The target is a two-component response regulator from Alcaligenaceae, possibly a single domain of it: MLAADGLLRIGLLEDDEDFRDELALGLEGFGFKVVFVRGDSASFYEALQAQACDIVILDANVPGDDGFSVATRLRAHGNLGIIMLTGRGALEDRVRGLEGGPTPI

The starting binder is a nanobody (VHH): QVQLVESGGGLVRTGGSLRLSCAASGSISRGSDFKWYRQAPGLQREWIATINSRGRTAYASSVEGRFTGSRENEETVYLYLNNLEPEDTAVYYCEVNDDDLLAEYWGQGTQVTVSS

Predicted structure:
Amino acid sequence: MLAADGLLRIGLLEDDEDFRDELALGLEGFGFKVVFVRGDSASFYEALQAQACDIVILDANVPGDDGFSVATRLRAHGNLGIIMLTGRGALEDRVRGLEGGPTPI
Amino acid sequence: QVQLVESGGGLVRTGGSLRLSCAASGSISRGSDFKWYRQAPGLQREWIATINSRGRTAYASSVEGRFTGSRENEETVYLYLNNLEPEDTAVYYCEVNDDDLLAEYWGQGTQVTVSS
Repeated sequence: MLAADGLLRIGLLEDDEDFRDELALGLEGFGFKVVFVRGDSASFYEALQAQACDIVILDANVPGDDGFSVATRLRAHGNLGIIMLTGRGALEDRVRGLEGGPTPI
Repeated sequence: QVQLVESGGGLVRTGGSLRLSCAASGSISRGSDFKWYRQAPGLQREWIATINSRGRTAYASSVEGRFTGSRENEETVYLYLNNLEPEDTAVYYCEVNDDDLLAEYWGQGTQVTVSS
């Protein structure tokens, strides 16, 4: 990965196609780089192994492991920021917080 | 595997217009996004536009309303630069993010210079 632009890299887990397009485009509008999106936990784990990212944004309701189980599994990853989607309105506020750097869990 | 070639840059007066193009060699996945960045001298590279795999677009606030992206086909996109200002002077880069293959490809850039 050649993210020499200094932008924080985001992996997104969301199975709703329209919503994940909206999220990804919105995050880029706030100055983040979305490096992959996936609709289920199994393909998300595969993408995370292949692409470095700084933050993951996880919807709780996806096929496979639910987003909270995904978060638990990923917490051992040390430097990875984890953000849970608990509602569409709250995401905009959380993304604004990311402009200053990773949000601790 | 994929090469990107930007073209259409040049010298233009304030208020002028240019059309940039980005063409990918070879096949890229249907899940690929095209993105435009620019880098002015002494500044960090700046995202300016995305044309996603479903044809949706988004723009940085600095260019919204003046720049328009369109996708010609799976391998080619355009960026229309209108009402250009000297602050738009930069090298413009095309990036393809092939989400299916988890691959990023970058072009070498095309220079845009806006004179007073």

The site on the target combines a helical face (Glu17, Asp18, Asp21, Glu22, Leu25, Glu28 and Gly29) with a loop and strand running from Lys33 to Arg38, near Ala47 and Gln51. The binder's CDR2 lies against the helix, and its CDR3 follows the strand. Numbering is sequential along each chain and follows no antibody scheme.

All structures and binding effects described here come from computation, not laboratory measurement. Each round changes binder residues in the reference, the best design up to that point.

## Round 1

The variant with threonine 50 to arginine, alanine 103 to threonine and glutamate 104 to leucine is predicted to bind far less tightly than the starting reference. No reliable complex emerges. In the reference, Thr50 hydrogen-bonds to target Glu28 and Glu104 pairs with target Lys33. Arginine may be too large for the first role, and leucine lacks the charge for the second.

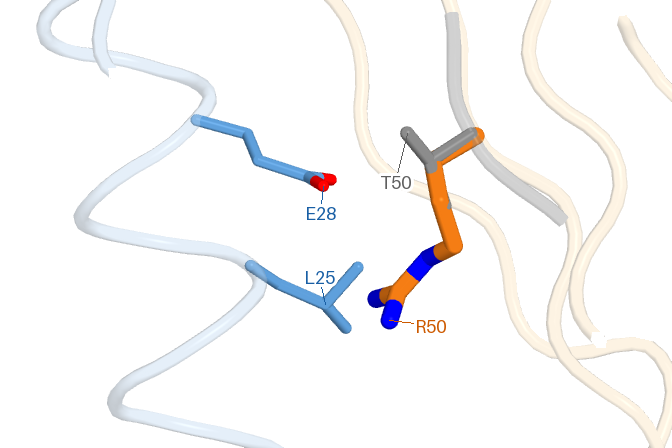
Threonine 50 to arginine, overlaid on the reference pose near Leu25 and Glu28, with the old side chain gray, the new one orange and target residues blue. Only one of the repeated predictions is pictured each time, with dashes for its possible hydrogen bonds; the description keeps to bonds found in a majority of the models.

## Round 2

Predicted affinity for the variant with arginine 54 to phenylalanine, glutamate 95 to isoleucine and leucine 102 to valine falls sharply. Its placement is uncertain. The changes remove the charges that pair with target Glu17, Asp18 and Asp21 (Arg54) and with target Lys33 (Glu95), and shorten the side chain resting on target Phe36.

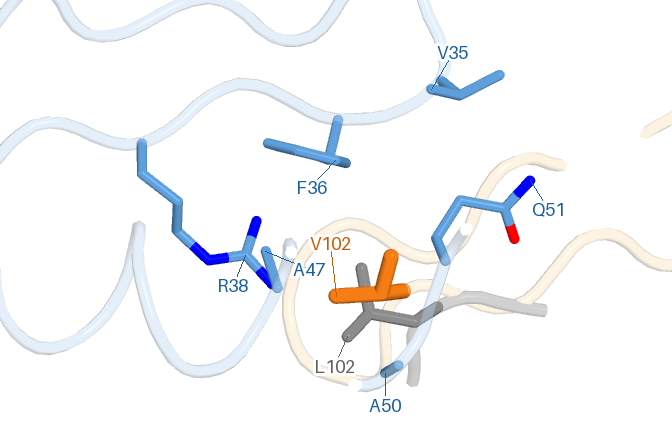
Leucine 102 to valine, near target Phe36, Ala47 and Gln51.

## Round 3

With threonine 57 to isoleucine, aspartate 99 to tyrosine and leucine 101 to arginine, modelled binding is stronger, and this variant becomes the reference. Position 99 gives up a salt bridge to target Arg38 but keeps its backbone hydrogen bond there, and the tyrosine spreads along target Val34 to Val37. Ile57 only grazes the target and Arg101 makes no lasting contact, so broader coverage of the hydrophobic strand is a plausible, though not isolated, cause.

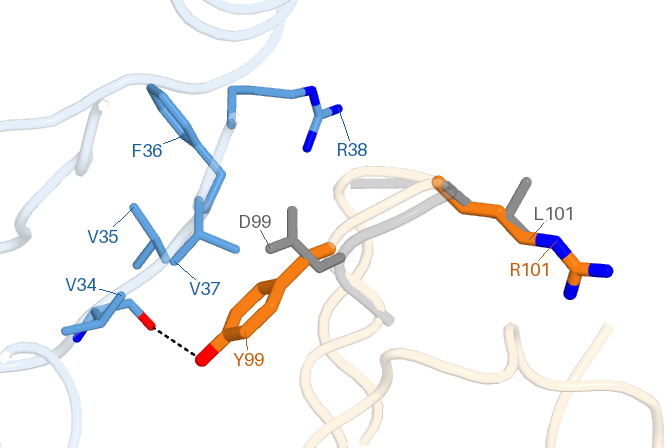
Aspartate 99 to tyrosine and leucine 101 to arginine, with target Val34 to Arg38.

## Round 4

The variant with arginine 54 to tyrosine and aspartate 100 to serine is expected to bind less tightly than the reference. Tyr54 still touches target Asp21 but cannot form arginine's salt bridges to the acidic cluster. Ser100 adds a backbone hydrogen bond to target Arg38, which apparently does not compensate.

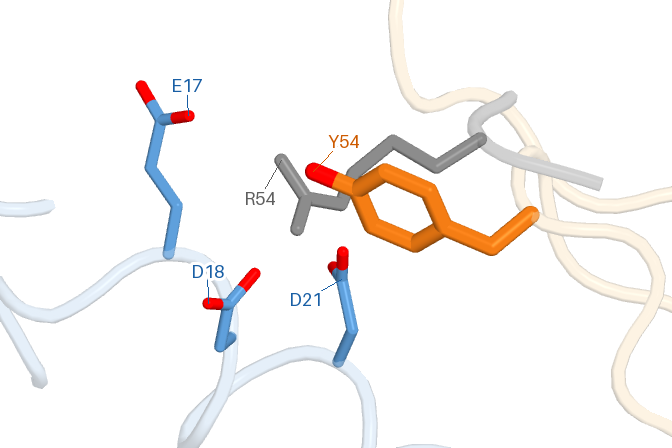
Arginine 54 to tyrosine, beside target Glu17, Asp18 and Asp21.

## Round 5

Predicted affinity after arginine 56 to valine, tyrosine 99 to phenylalanine and glutamate 104 to asparagine drops steeply. No dependable pose is found. Valine shortens a side chain that reaches target Asp21 and Leu25, phenylalanine lacks a hydroxyl for hydrogen bonding, and asparagine cannot replace the salt bridges to target Arg9 and Lys33.

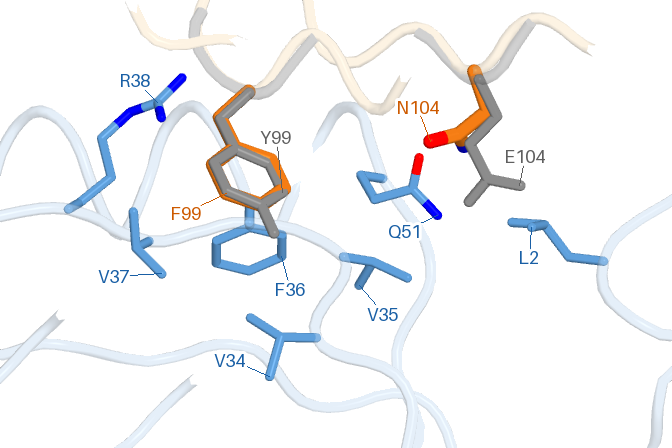
Tyrosine 99 to phenylalanine and glutamate 104 to asparagine, with target Val34 to Arg38 and Gln51.

## Round 6

For lysine 35 to tryptophan, arginine 54 to phenylalanine and alanine 58 to tyrosine, computed binding is much weaker than that of the reference. The model cannot place this binder with confidence. Lys35 normally pairs with target Glu28 and hydrogen-bonds to the target Val34 backbone. Replacing both it and Arg54 with aromatic rings probably suits the acidic helix poorly.

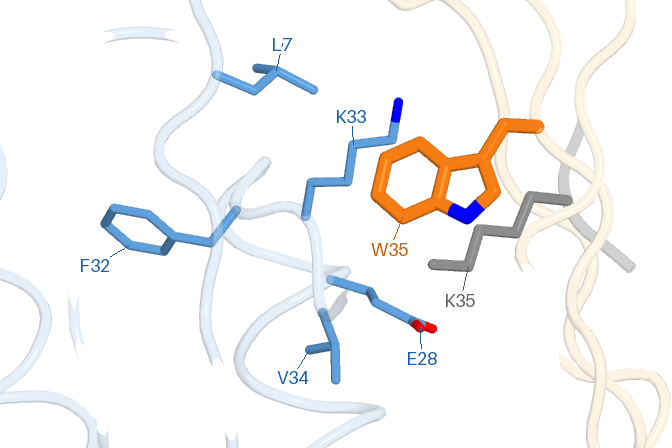
Lysine 35 to tryptophan, near target Glu28, Lys33 and Val34.

## Round 7

The variant with glycine 31 to asparagine and alanine 58 to valine is predicted to bind more tightly and becomes the reference. Val58 rests on target Leu25 as alanine did, offering more hydrophobic surface, while Asn31 only brushes target Val37. Framework Gln44 also gains contact with target Ala4 and Asp5, so a small shift in pose may contribute.

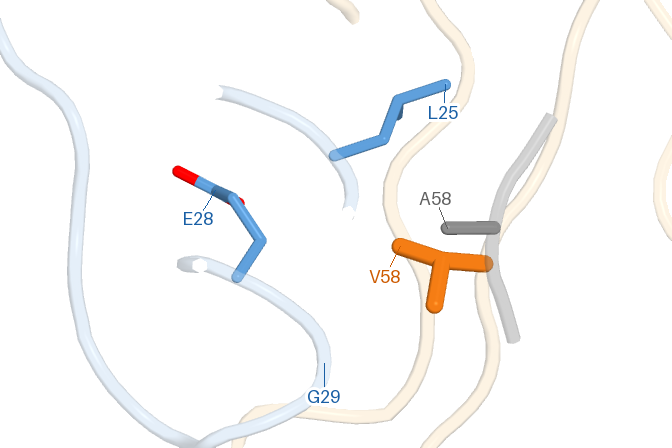
Alanine 58 to valine, near target Leu25, Glu28 and Gly29.

## Round 8

Predicted affinity for the variant with arginine 54 to aspartate, arginine 56 to leucine and leucine 102 to lysine is far lower. No credible complex results. Asp54 would face like charges in the target's acidic cluster, and Lys102 would bring a charge to the hydrophobic patch at target Phe36 and Ala47.

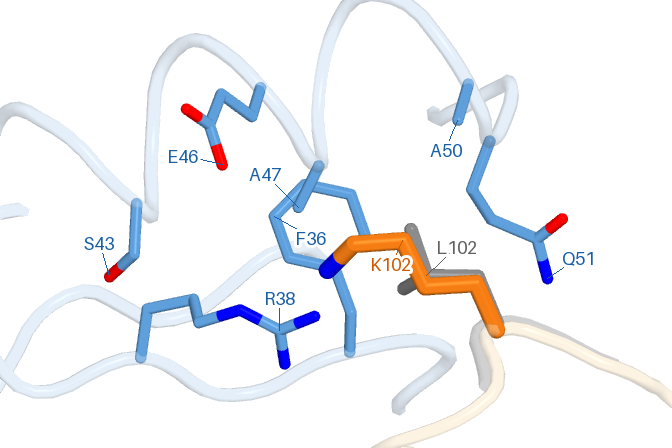
Leucine 102 to lysine, overlaid on the reference pose near target Phe36, Arg38 and Ala47.

## Round 9

With threonine 50 to asparagine and arginine 56 to tryptophan, modelled binding is much weaker. Asn50 keeps the hydrogen bond to target Glu28, and Trp56 covers target Asp21 and Glu22 as well as Leu25. These contacts alone do not explain the loss. However, a positive charge leaves the acidic helix, and binder Asp33 now sits close to target Glu28, which may add repulsion.

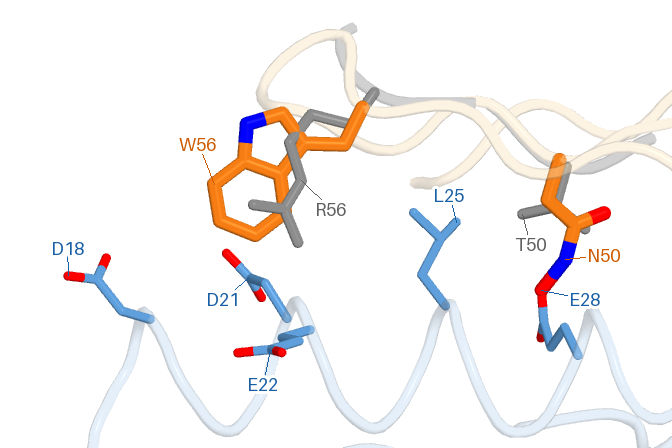
Arginine 56 to tryptophan and threonine 50 to asparagine, with target Asp21, Glu22, Leu25 and Glu28.

## Round 10

The variant with arginine 56 to asparagine, glutamate 95 to aspartate and leucine 102 to valine is expected to bind far less tightly. Val102 keeps its contact with target Phe36 and Ala47. Asn56 scarcely reaches target Leu25, and Asp95 loses the salt bridge to target Lys33 despite retaining its charge, suggesting that length matters.

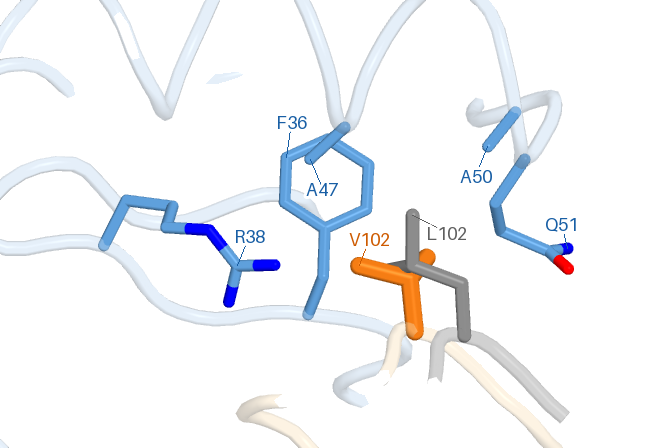
Leucine 102 to valine, with target Phe36, Ala47 and Gln51.

## Round 11

Predicted affinity after threonine 50 to tyrosine, arginine 54 to lysine and aspartate 100 to tyrosine declines greatly. The pose is unresolved. Lysine preserves the charge at position 54, and Asp100 has little target contact to lose. One possible cause is crowding by Tyr50 where the smaller threonine meets target Glu28.

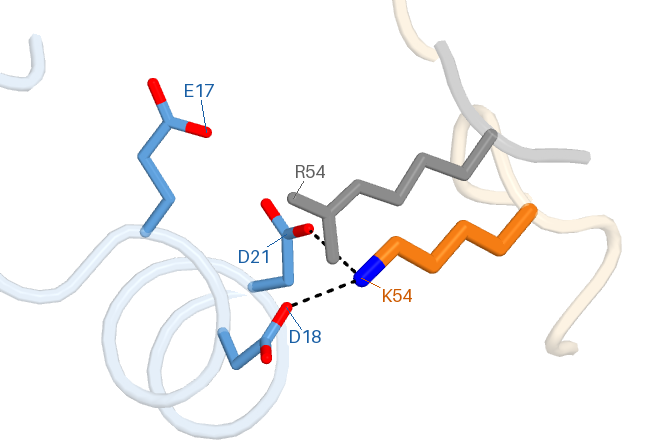
Arginine 54 to lysine, near target Glu17, Asp18 and Asp21.

## Round 12

For asparagine 52 to serine and glutamate 104 to aspartate, computed binding is far weaker than that of the reference. No trustworthy pose emerges. Both side chains become shorter, which may withdraw position 52 from target Leu25 and position 104 from target Arg9 and Lys33.

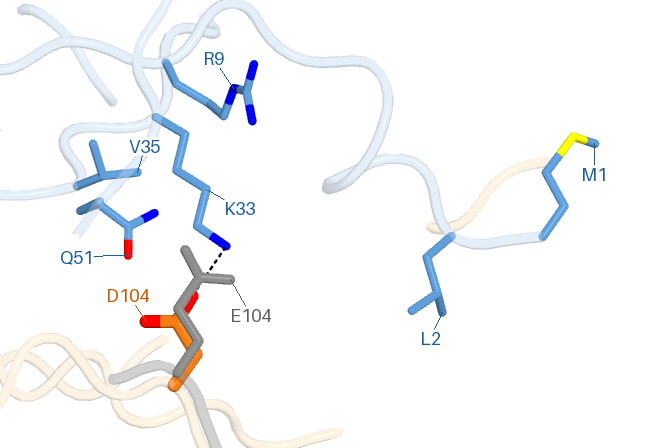
Glutamate 104 to aspartate, near target Arg9, Lys33 and Gln51.

## Round 13

The variant with lysine 35 to methionine, threonine 50 to lysine and arginine 54 to lysine is predicted to bind much less tightly. Its position on the target is uncertain. Both Lys35 and Thr50 engage target Glu28 in the reference, and moving the positive charge from one position to the other apparently fails to reproduce that arrangement.

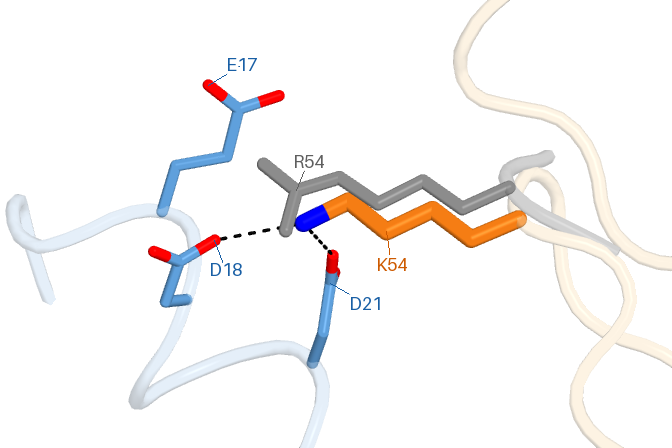
Arginine 54 to lysine, with target Glu17, Asp18 and Asp21.

## Round 14

Predicted affinity for the variant with lysine 35 to alanine, arginine 54 to proline and asparagine 97 to lysine goes down. Ala35 loses contact, but Lys97 takes over both the salt bridge to target Glu28 and the hydrogen bond to the target Val34 backbone, perhaps limiting the damage. Pro54 touches target Asp21 but forfeits the salt bridges there.

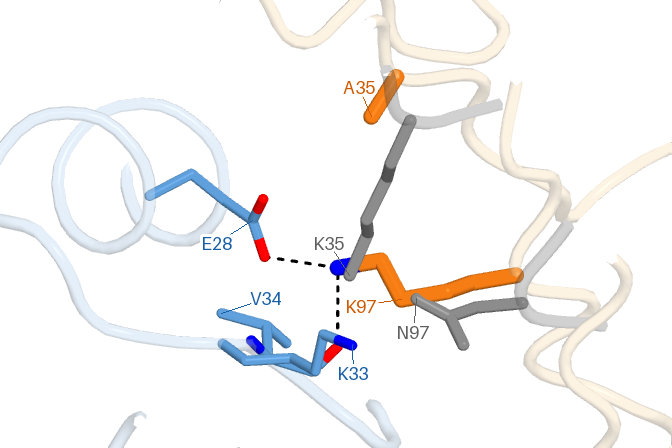
Asparagine 97 to lysine and lysine 35 to alanine, with target Glu28, Lys33 and Val34.

## Round 15

With arginine 54 to lysine and glutamate 104 to aspartate, modelled binding is much weaker. Lys54 pairs only with target Asp21. Asp104 keeps a hydrogen bond to target Gln51 but loses the salt bridges to target Arg9 and Lys33. Preserving charge thus need not preserve contacts.

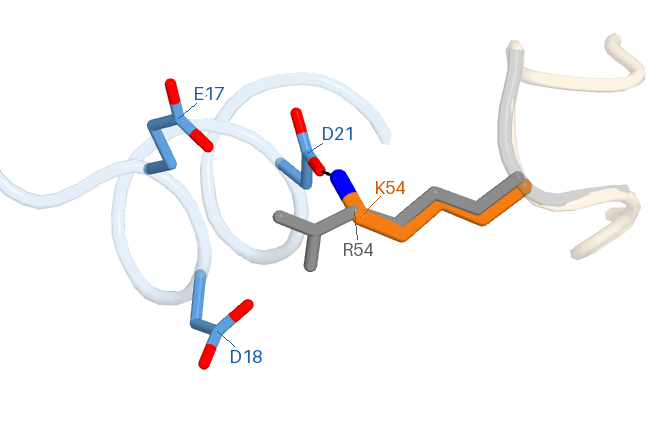
Arginine 54 to lysine, beside target Glu17, Asp18 and Asp21.

## Round 16

The variant with arginine 54 to lysine, asparagine 97 to alanine and tyrosine 99 to serine is expected to bind about as tightly as the reference, which stays in place. Lys54 pairs with target Asp18 and Asp21, and Ala97 loses only marginal contact. Ser99 trades strand coverage for new hydrogen bonds to target Arg38 and the Val37 backbone. Lysine is therefore tolerable at 54 in this setting, pointing to Asp104 as the likelier liability in round 15.

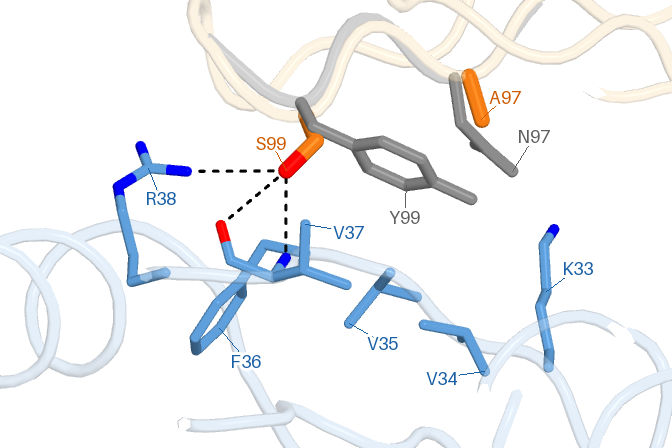
Tyrosine 99 to serine and asparagine 97 to alanine, with target Lys33 to Arg38.

## Round 17

Predicted affinity after asparagine 97 to methionine and glutamate 104 to threonine decreases. Met97 gains a hydrophobic contact with target Val35, but Thr104 no longer engages target Arg9, Lys33 or Gln51. The lost polar contacts probably outweigh the gain.

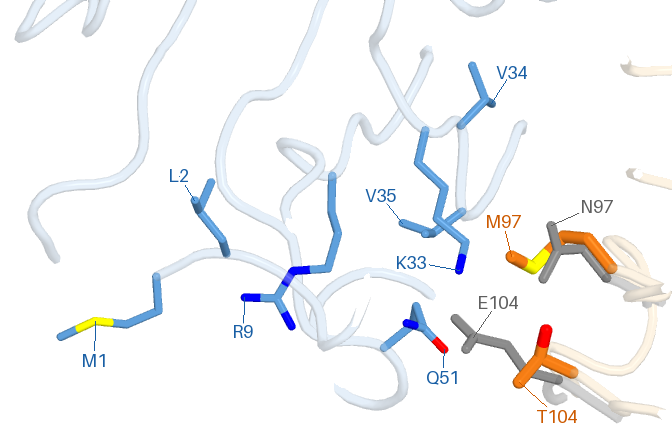
Glutamate 104 to threonine and asparagine 97 to methionine, with target Arg9, Lys33, Val35 and Gln51.

## Round 18

For lysine 35 to aspartate, arginine 54 to asparagine and arginine 56 to glutamine, computed binding is far weaker. No reliable complex forms in the model. Each change removes a positive charge facing the acidic helix, and Asp35 would probably repel target Glu28.

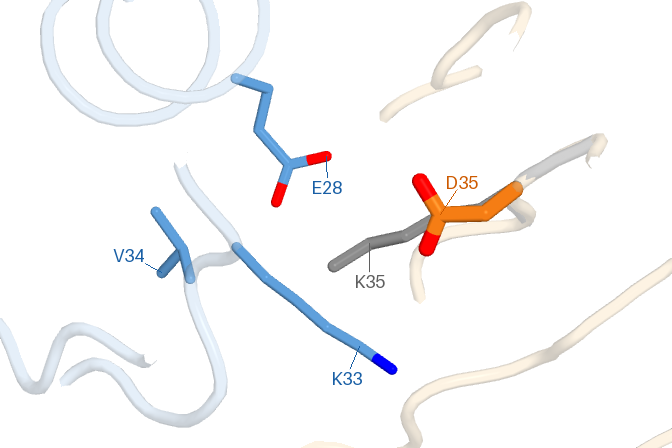
Lysine 35 to aspartate, overlaid on the reference pose near target Glu28, Lys33 and Val34.

## Round 19

The variant with arginine 30 to serine, aspartate 33 to valine and asparagine 97 to glutamine is predicted to bind more tightly and becomes the reference. Whereas Asn97 only skims the target, the longer Gln97 lies against target Val35 and hydrogen-bonds to its backbone. Positions 30 and 33 make no lasting contact before or after, although removing Asp33 may ease repulsion from target Glu28. The individual contributions are not separated.

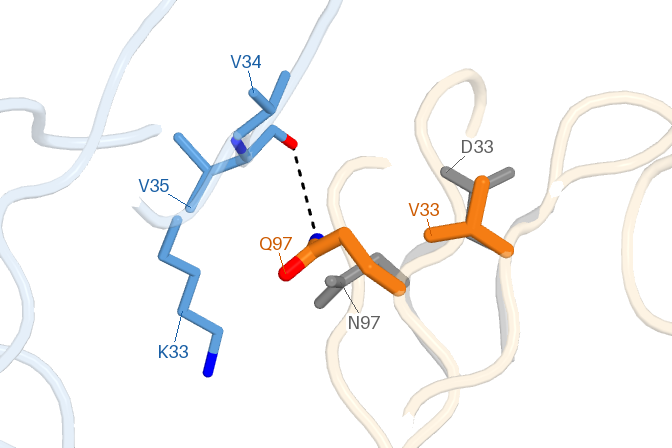
Asparagine 97 to glutamine and aspartate 33 to valine, with target Lys33, Val34 and Val35.

## The resulting design

The best design carries the changes from rounds 3, 7 and 19: QVQLVESGGGLVRTGGSLRLSCAASGSISSNSVFKWYRQAPGLQREWIATINSRGRIVYASSVEGRFTGSRENEETVYLYLNNLEPEDTAVYYCEVQDYDRLAEYWGQGTQVTVSS

It is predicted to bind far more tightly than the starting nanobody, with a confidently modelled interface.

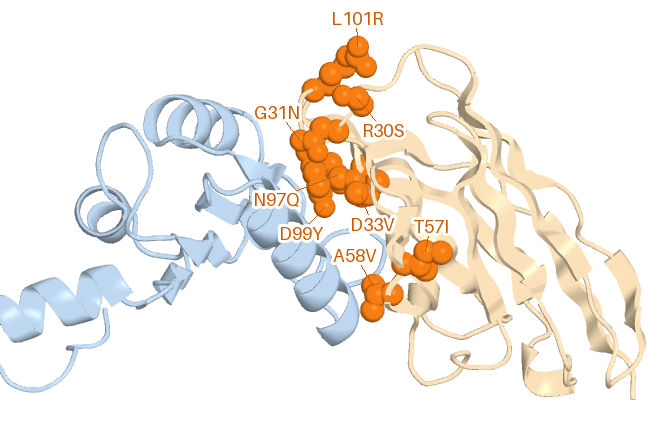
The final complex, with the target pale blue, the binder pale orange and side chains that differ from the start as orange spheres.

Along the target's acidic helix, the predictions favor positive binder residues: Lys35 against Glu28, Arg54 against Asp18 and Asp21, and Arg56, which pairs with Glu22 in the final model. Lysine can serve at 54 in at least one combination. Compact Thr50 hydrogen-bonds to target Glu28, while Val58 and framework Trp47 supply hydrophobic contact around target Leu25 and Gly29.

Along the strand, they favor side chains that combine packing with hydrogen bonding. Binder Gln97 meets target Val35, Tyr99 spans Val34 to Val37, and Leu102 covers Phe36 and Ala47. Serine appears to be a workable alternative at 99. Target Lys33 is best met by full-length glutamates at binder positions 95 and 104.

The predictions disfavor neutralizing or reversing the binder's charges facing the helix, shortening or neutralizing those glutamates, and replacing Thr50, especially with bulky residues. Because every round combines changes, these preferences are inferences from recurring patterns.